Client: A lone tryptophan sits among the many charged residues of this site, on a cupin type-2 domain-containing protein from Anaerolineae. The binder is an antibody Fv, numbered sequentially along each chain.

Target: MKESEVMIKTETVRVRIMSLEPRETADWHYHTEVTDDIFCLTGTIMVRMKEPDEAVELTPGKRCRIKPRRTHQLENPDEETATYLLIQGVGKYDFNVAGI

Starting design: VH: EVQLQESGPSLVKPSQTLSLTCSVTGDSVSSRHWSWIRKFPGNKLEYMGYITRKENTYYHPSLKSRISITRDTSKNQHYLQLSSVTTEDTATYYCANGRGVYWGEGTLVTVSA VL: DIVLTQSPATLSVTPGDSVSLSCRASQSVVLAVHWYQQKSHESPRLLIKYAYFLASGIPSRFSGSGSGTDFTLSINSVETEDFGMYFCQQRDSQHQTFGGGTKLEIK

Co-folded model of the target and the binder:
Amino acid sequence: MKESEVMIKTETVRVRIMSLEPRETADWHYHTEVTDDIFCLTGTIMVRMKEPDEAVELTPGKRCRIKPRRTHQLENPDEETATYLLIQGVGKYDFNVAGI
Amino acid sequence: EVQLQESGPSLVKPSQTLSLTCSVTGDSVSSRHWSWIRKFPGNKLEYMGYITRKENTYYHPSLKSRISITRDTSKNQHYLQLSSVTTEDTATYYCANGRGVYWGEGTLVTVSA
Amino acid sequence: DIVLTQSPATLSVTPGDSVSLSCRASQSVVLAVHWYQQKSHESPRLLIKYAYFLASGIPSRFSGSGSGTDFTLSINSVETEDFGMYFCQQRDSQHQTFGGGTKLEIK
């Protein structure tokens, strides 16, 4: 996944526009403090989460909220670039790859 | 509309290399991920591997030493090569996009002496 | 490899019946199960993505369910064009695998 625009970046809040290339699968990961709010802008995004297992399909205008410490993965299942608004906060940002 | 068509030999001798072509119409071969899948006698499907838009490849571990997936943007085609074939490689071979939405018609390849 | 076990191997029904096809994974696949239909002399056709989500152009009589290792494809009121093979596929690992299939045939 690729950061295409940083709208806000503070010590405790990040607001970014992100993209996923066609068929791109991001790493399984979690954040210890921030909540992720994911808003699909273009294309399609699959969000898979663990404990409990959950899958959410985001089309433009749909959103998903992921609490701290919930392991998740984003994937673009389609053949077009997908873009999304990512709001992360409030808290210190980290990125913890899961399954290592 | 995206359309895929497999072509290549219908009969290959043991120890030879099987070479198949997937011709793509309705889109650029460079705009998608492309997969090869085969169906054995008895209806068992095997996912063989894929090539990404950036030409990275992923292969089934059991095939990794014998398989190559490539593409040619000028011909709008992608290719499967499977070396050192045996009669156990007899199957119907399909090309598909990475999502599995578009499939070729399939081509039967028989490996026989 | 993640093994997918489909049951029953064959299911004989009359048009209008409602049916369920089972796919069991040898380990959790976090809902990364797709379902395909394959009729005689045709290519596979994607029906269901990620256990639940209907693929584009697929009739609403098809639906998917499941969690953990147990997944189900349901067909509400089988139509004559629905007879054929049904395969599940897991896409949770890099080397994806298919189930052995269920044949849906006319009684």

What do your answers rest on?

Consultant: Every structure and binding effect here is a computed prediction, with no laboratory measurement behind it. Each design is compared with the reference, the best one so far.

Client: What does isoleucine in place of light-chain Phe53 do?

Consultant: It is computed to be neutral, so the reference stays. In CDR-L2, the ring lies against the target's Met46, Ala55 and Glu57; isoleucine only grazes Met46 and Glu57. Heavy-chain His33 also loses a hydrogen bond, but new ones from light-chain Tyr52 and Gly68 to the target may compensate.

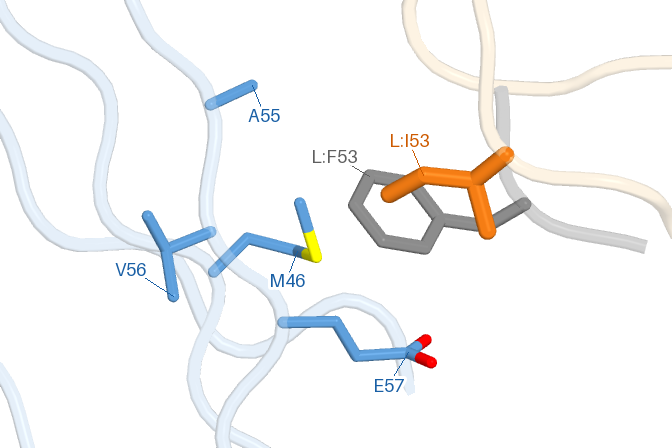
Isoleucine in place of light-chain Phe53 near Met46, Ala55 and Glu57, with the old side chain gray, the new one orange and target residues blue. In every panel, a dashed line is a polar contact in that particular model; only those that persist from model to model count as bonds in the text.

Client: And arginine in place of light-chain Phe53?

Consultant: That design is less likely to bind, by the model, and has no reliable placement. Although the target's Glu57 could pair with it, arginine probably covers Met46 and Ala55 poorly.

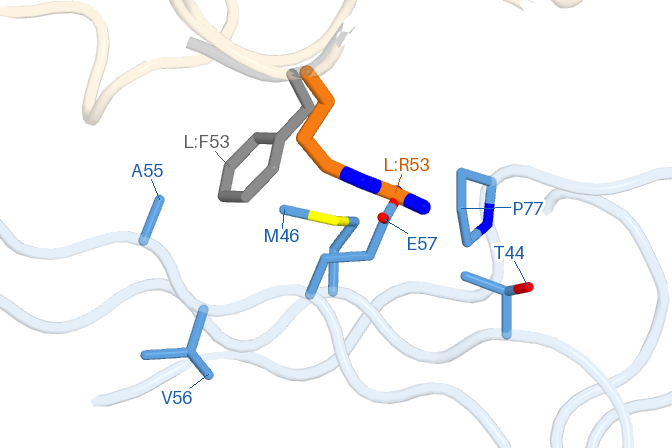
Arginine in place of light-chain Phe53, overlaid on the reference pose near Met46, Ala55 and Glu57.

Client: What about arginine in place of heavy-chain Gly98?

Consultant: The swap is computed to be unfavorable. This CDR-H3 glycine just brushes the target's Arg23 and Glu79. With arginine the pose is uncertain, perhaps from added bulk and repulsion by Arg23.

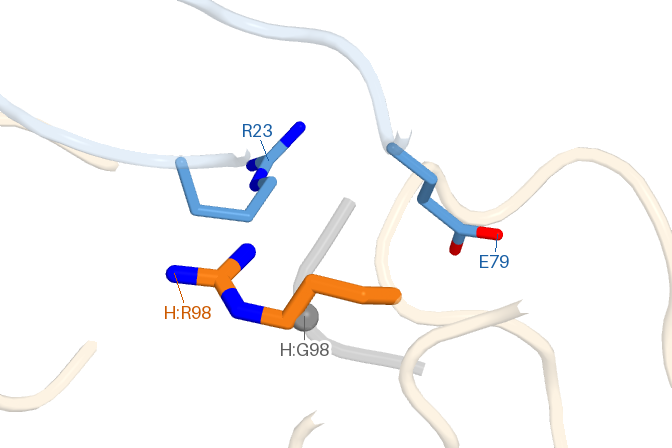
Arginine in place of heavy-chain Gly98, with target Arg23 and Glu79.

Client: Proline in place of light-chain Leu31?

Consultant: Binding is less likely, by the model. The CDR-L1 leucine rests on the target's Asp53, Glu54 and Ala55. Proline yields no dependable pose; it may shorten that reach and distort the loop.

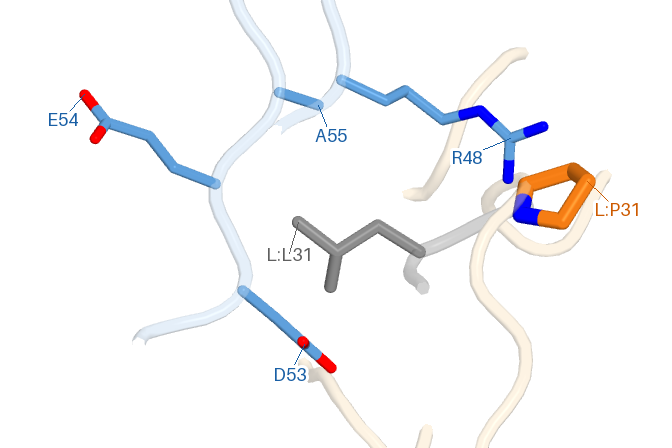
Proline in place of light-chain Leu31, overlaid on the reference pose near Asp53, Glu54 and Ala55.

Client: How does glutamine in place of heavy-chain His33 fare?

Consultant: It is computed to be favorable and becomes the reference. The CDR-H1 histidine contacts the target's Arg23 and hydrogen-bonds to the backbone of Pro22. Glutamine keeps the Arg23 contact and trades that bond for one from its own backbone to Glu79. Its flexibility may let the loop settle better.

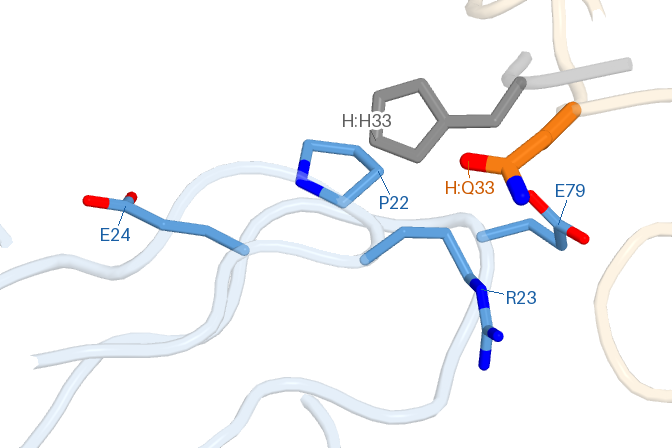
Glutamine in place of heavy-chain His33, with target Pro22, Arg23 and Glu79.

Client: And glutamine in place of heavy-chain Gly98?

Consultant: By the model, this design is less likely to bind. Glycine's backbone now hydrogen-bonds to the target's Arg23. Glutamine both bonds to and leans on Arg23, and heavy-chain Arg99 gains a bond to Pro77's backbone. These contacts don't explain the loss; the loop may prefer glycine's freedom.

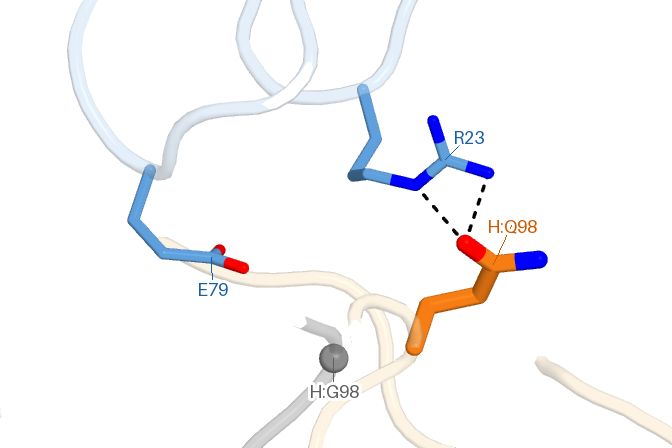
Glutamine in place of heavy-chain Gly98, with target Arg23 and Glu79.

Client: Valine in place of light-chain Phe53?

Consultant: This one is computed to be strongly unfavorable. The ring covers the target's Ala55 and Glu57 in the reference, while valine leaves the binding position unresolved. It may be too short, though the contacts don't explain so large a gap from isoleucine.

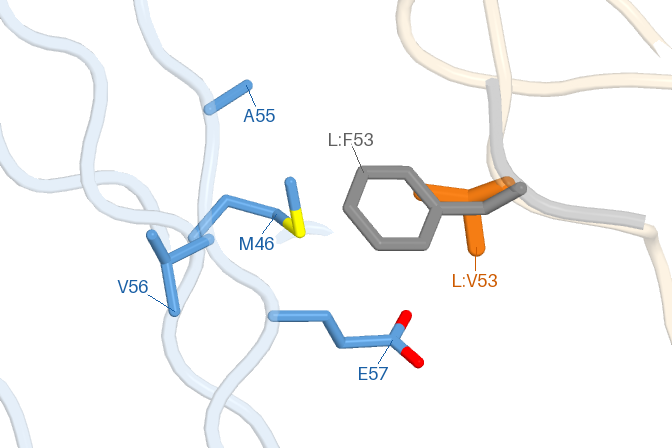
Valine in place of light-chain Phe53, with target Met46, Ala55, Val56 and Glu57.

Client: What happens with glycine in place of heavy-chain Arg99?

Consultant: The design is more likely to bind, by the model, and takes over as the reference. The CDR-H3 arginine lies on the target's Pro77 and forms a salt bridge with Asp78; glycine merely skims Arg23 and Glu79. Meanwhile heavy-chain Arg53 gains a salt bridge to Glu21. Removing a bulky positive group near Arg23 may be worth more than the lost contacts.

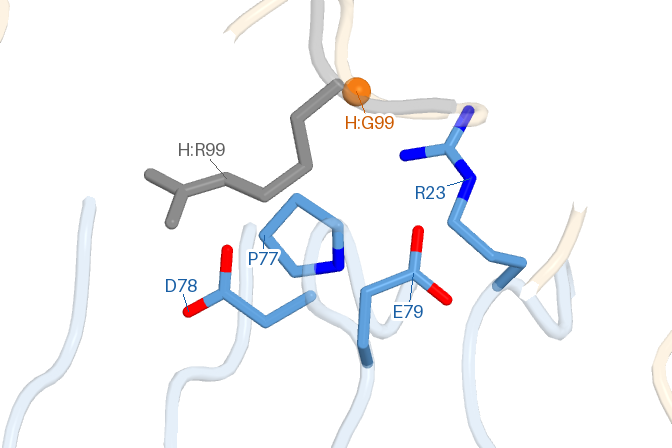
Glycine in place of heavy-chain Arg99, with target Arg23, Pro77, Asp78 and Glu79.

Client: On this reference, what about isoleucine in place of light-chain Phe53?

Consultant: Again it is computed to be neutral and is not kept. The ring's spread across the target's Met46, Ala55, Val56 and Glu57 shrinks to faint contact with Met46 and Glu57. A new bond from the light-chain Gly68 backbone to the target's Asp53 may offset that.

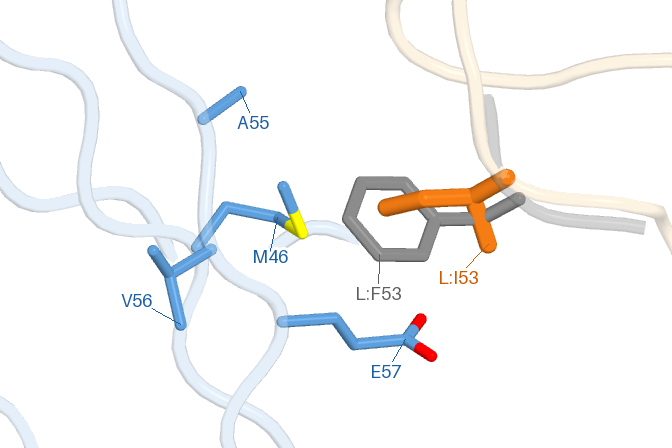
Isoleucine in place of light-chain Phe53, with target Met46, Ala55, Val56 and Glu57.

Client: Suppose we combine serine in place of heavy-chain Arg53, arginine in place of light-chain Val29 and tryptophan in place of light-chain Phe53?

Consultant: That design is far less likely to bind, by the model, with no trustworthy pose. Serine cannot reproduce the CDR-H2 salt bridge to the target's Glu21. Arginine adds positive charge where Val29's backbone bonds to the target's Arg48, and tryptophan may crowd the Met46 patch. No single swap can be blamed.

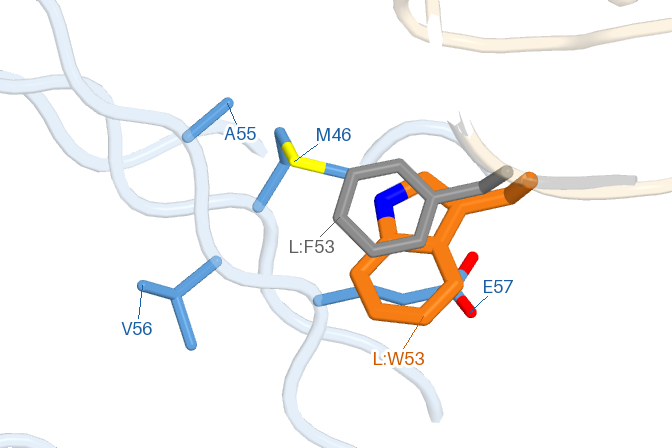
Tryptophan in place of light-chain Phe53, overlaid on the reference pose near Met46, Ala55, Val56 and Glu57.

Client: Glutamate in place of heavy-chain Gly98?

Consultant: By the model, binding is about as likely as before, so glycine stays. A salt bridge to the target's Arg23 replaces the backbone bond, and light-chain Tyr50 gains contact with Glu75. The opposite charge may just repay a cost of adding a side chain here, which arginine and glutamine do not.

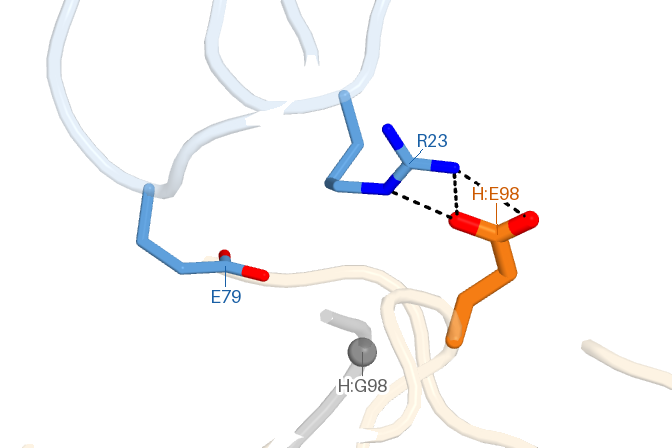
Glutamate in place of heavy-chain Gly98, with target Arg23 and Glu79.

Client: And proline in place of heavy-chain Gly99?

Consultant: The swap is computed to be favorable and is carried forward. Where glycine hardly reaches the target's Arg23 and Glu79, proline sits against both, and heavy-chain Asn97 also closes on Glu79. The compact, uncharged ring probably fills space and steadies the loop.

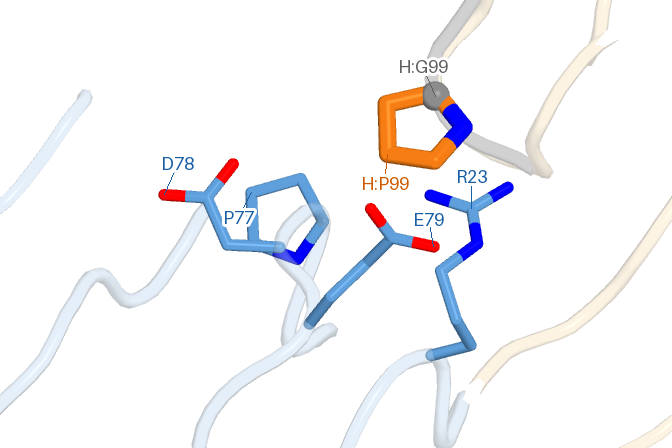
Proline in place of heavy-chain Gly99, with target Arg23, Pro77, Asp78 and Glu79.

Client: How about aspartate in place of light-chain Val29?

Consultant: Binding becomes far less likely, by the model. This CDR-L1 valine bonds to the target's Arg48 through its backbone. With aspartate no convincing pose emerges, possibly because the target's Asp53 repels it or the loop needs a hydrophobic side chain.

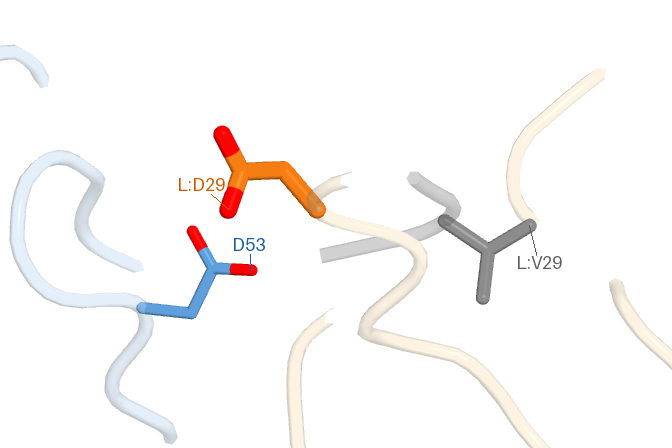
Aspartate in place of light-chain Val29, overlaid on the reference pose near Asp53.

Client: What about histidine in place of heavy-chain Arg53, isoleucine in place of light-chain Val29 and glutamate in place of light-chain Asp92?

Consultant: Together they are computed to be favorable, making a new reference. Histidine keeps contact with the target's Pro22 but gives up the Glu21 salt bridge. Isoleucine loses the backbone bond to Arg48 and grazes Asp53, while the CDR-L3 glutamate preserves the salt bridge to Arg48. Heavy-chain Gln33 regains its backbone bond to Glu79. The credit cannot be divided among the swaps.

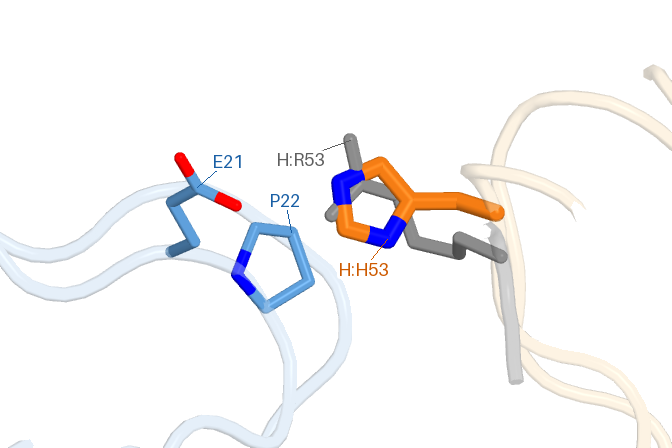
Histidine in place of heavy-chain Arg53, with target Glu21 and Pro22.

Client: And, in the heavy chain, tyrosine in place of Arg32, arginine in place of Asn97 and glutamate in place of Pro99?

Consultant: The combination is computed to be strongly unfavorable. Tyrosine still touches the target's Glu79 but loses the salt bridge. Arginine makes no lasting contact where asparagine hydrogen-bonded to Glu79, and glutamate touches only Arg23. All three loosen the hold on Glu79, a plausible shared cause.

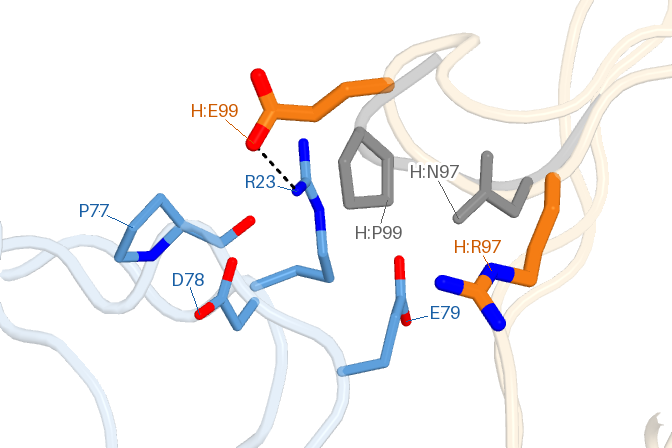
Glutamate in place of heavy-chain Pro99 and arginine in place of heavy-chain Asn97, with target Arg23, Pro77, Asp78 and Glu79.

Client: Arginine in place of light-chain Tyr50?

Consultant: By the model, that design is much less likely to bind. The CDR-L2 tyrosine nestles against the target's Met46, Arg48, Glu75 and Pro77, hydrogen-bonding to Glu75. Arginine has no settled pose, probably because it removes the ring and brings like charge beside Arg48.

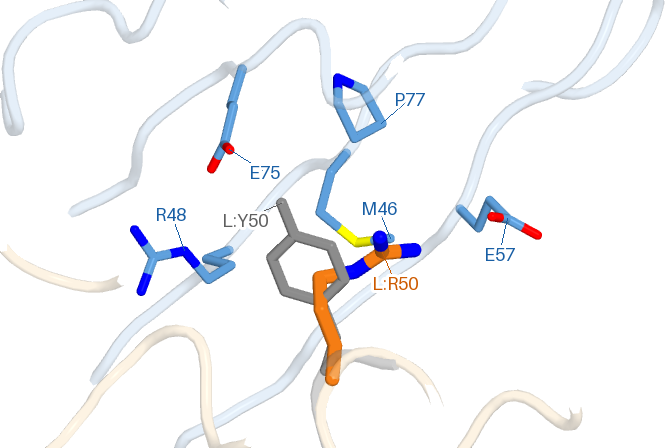
Arginine in place of light-chain Tyr50, overlaid on the reference pose near Met46, Arg48, Glu75 and Pro77.

Client: Which design is best overall?

Consultant: The one with heavy-chain Gln33, His53 and Pro99 and light-chain Ile29 and Glu92. By the model, it is far more likely to bind than the start, and its interface is predicted with confidence.

Final design: VH: EVQLQESGPSLVKPSQTLSLTCSVTGDSVSSRQWSWIRKFPGNKLEYMGYITHKENTYYHPSLKSRISITRDTSKNQHYLQLSSVTTEDTATYYCANGPGVYWGEGTLVTVSA VL: DIVLTQSPATLSVTPGDSVSLSCRASQSIVLAVHWYQQKSHESPRLLIKYAYFLASGIPSRFSGSGSGTDFTLSINSVETEDFGMYFCQQRESQHQTFGGGTKLEIK

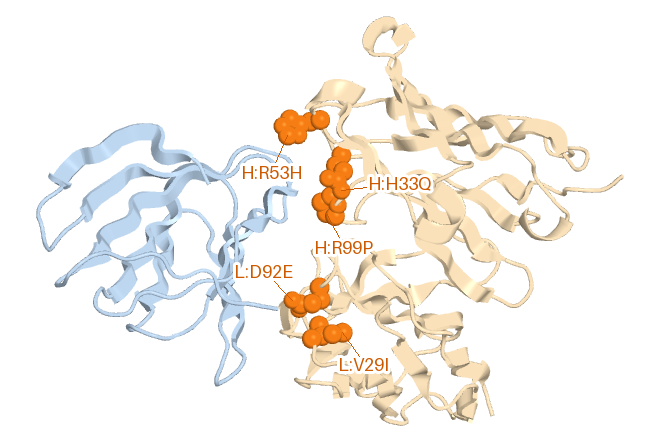
The whole final complex, with the target pale blue, the binder pale orange and side chains that differ from the start as orange spheres.

Client: So what does this target want?

Consultant: In the light chain, the predictions favor Tyr50 between the target's Met46, Arg48 and Glu75, with phenylalanine or isoleucine at 53. They favor hydrophobic side chains at 29 and 31. Val30, against the target's Trp28, and Lys49, paired with Glu57, also carry the modelled interface, though neither is varied. An acid at 92 pairs with Arg48.

In the heavy chain, they favor glutamine at 33 and a compact Gly98 and Pro99 beside the target's Arg23, although glutamate is tolerated at 98. Arg32 and Asn97 hold Glu79, His53 meets Pro22, and Lys54 pairs with Glu21.

They disfavor arginine at heavy-chain 98 and 99 and glutamine at 98. In the light chain, they disfavor aspartate at 29, proline at 31, arginine at 50 or 53, and valine at 53.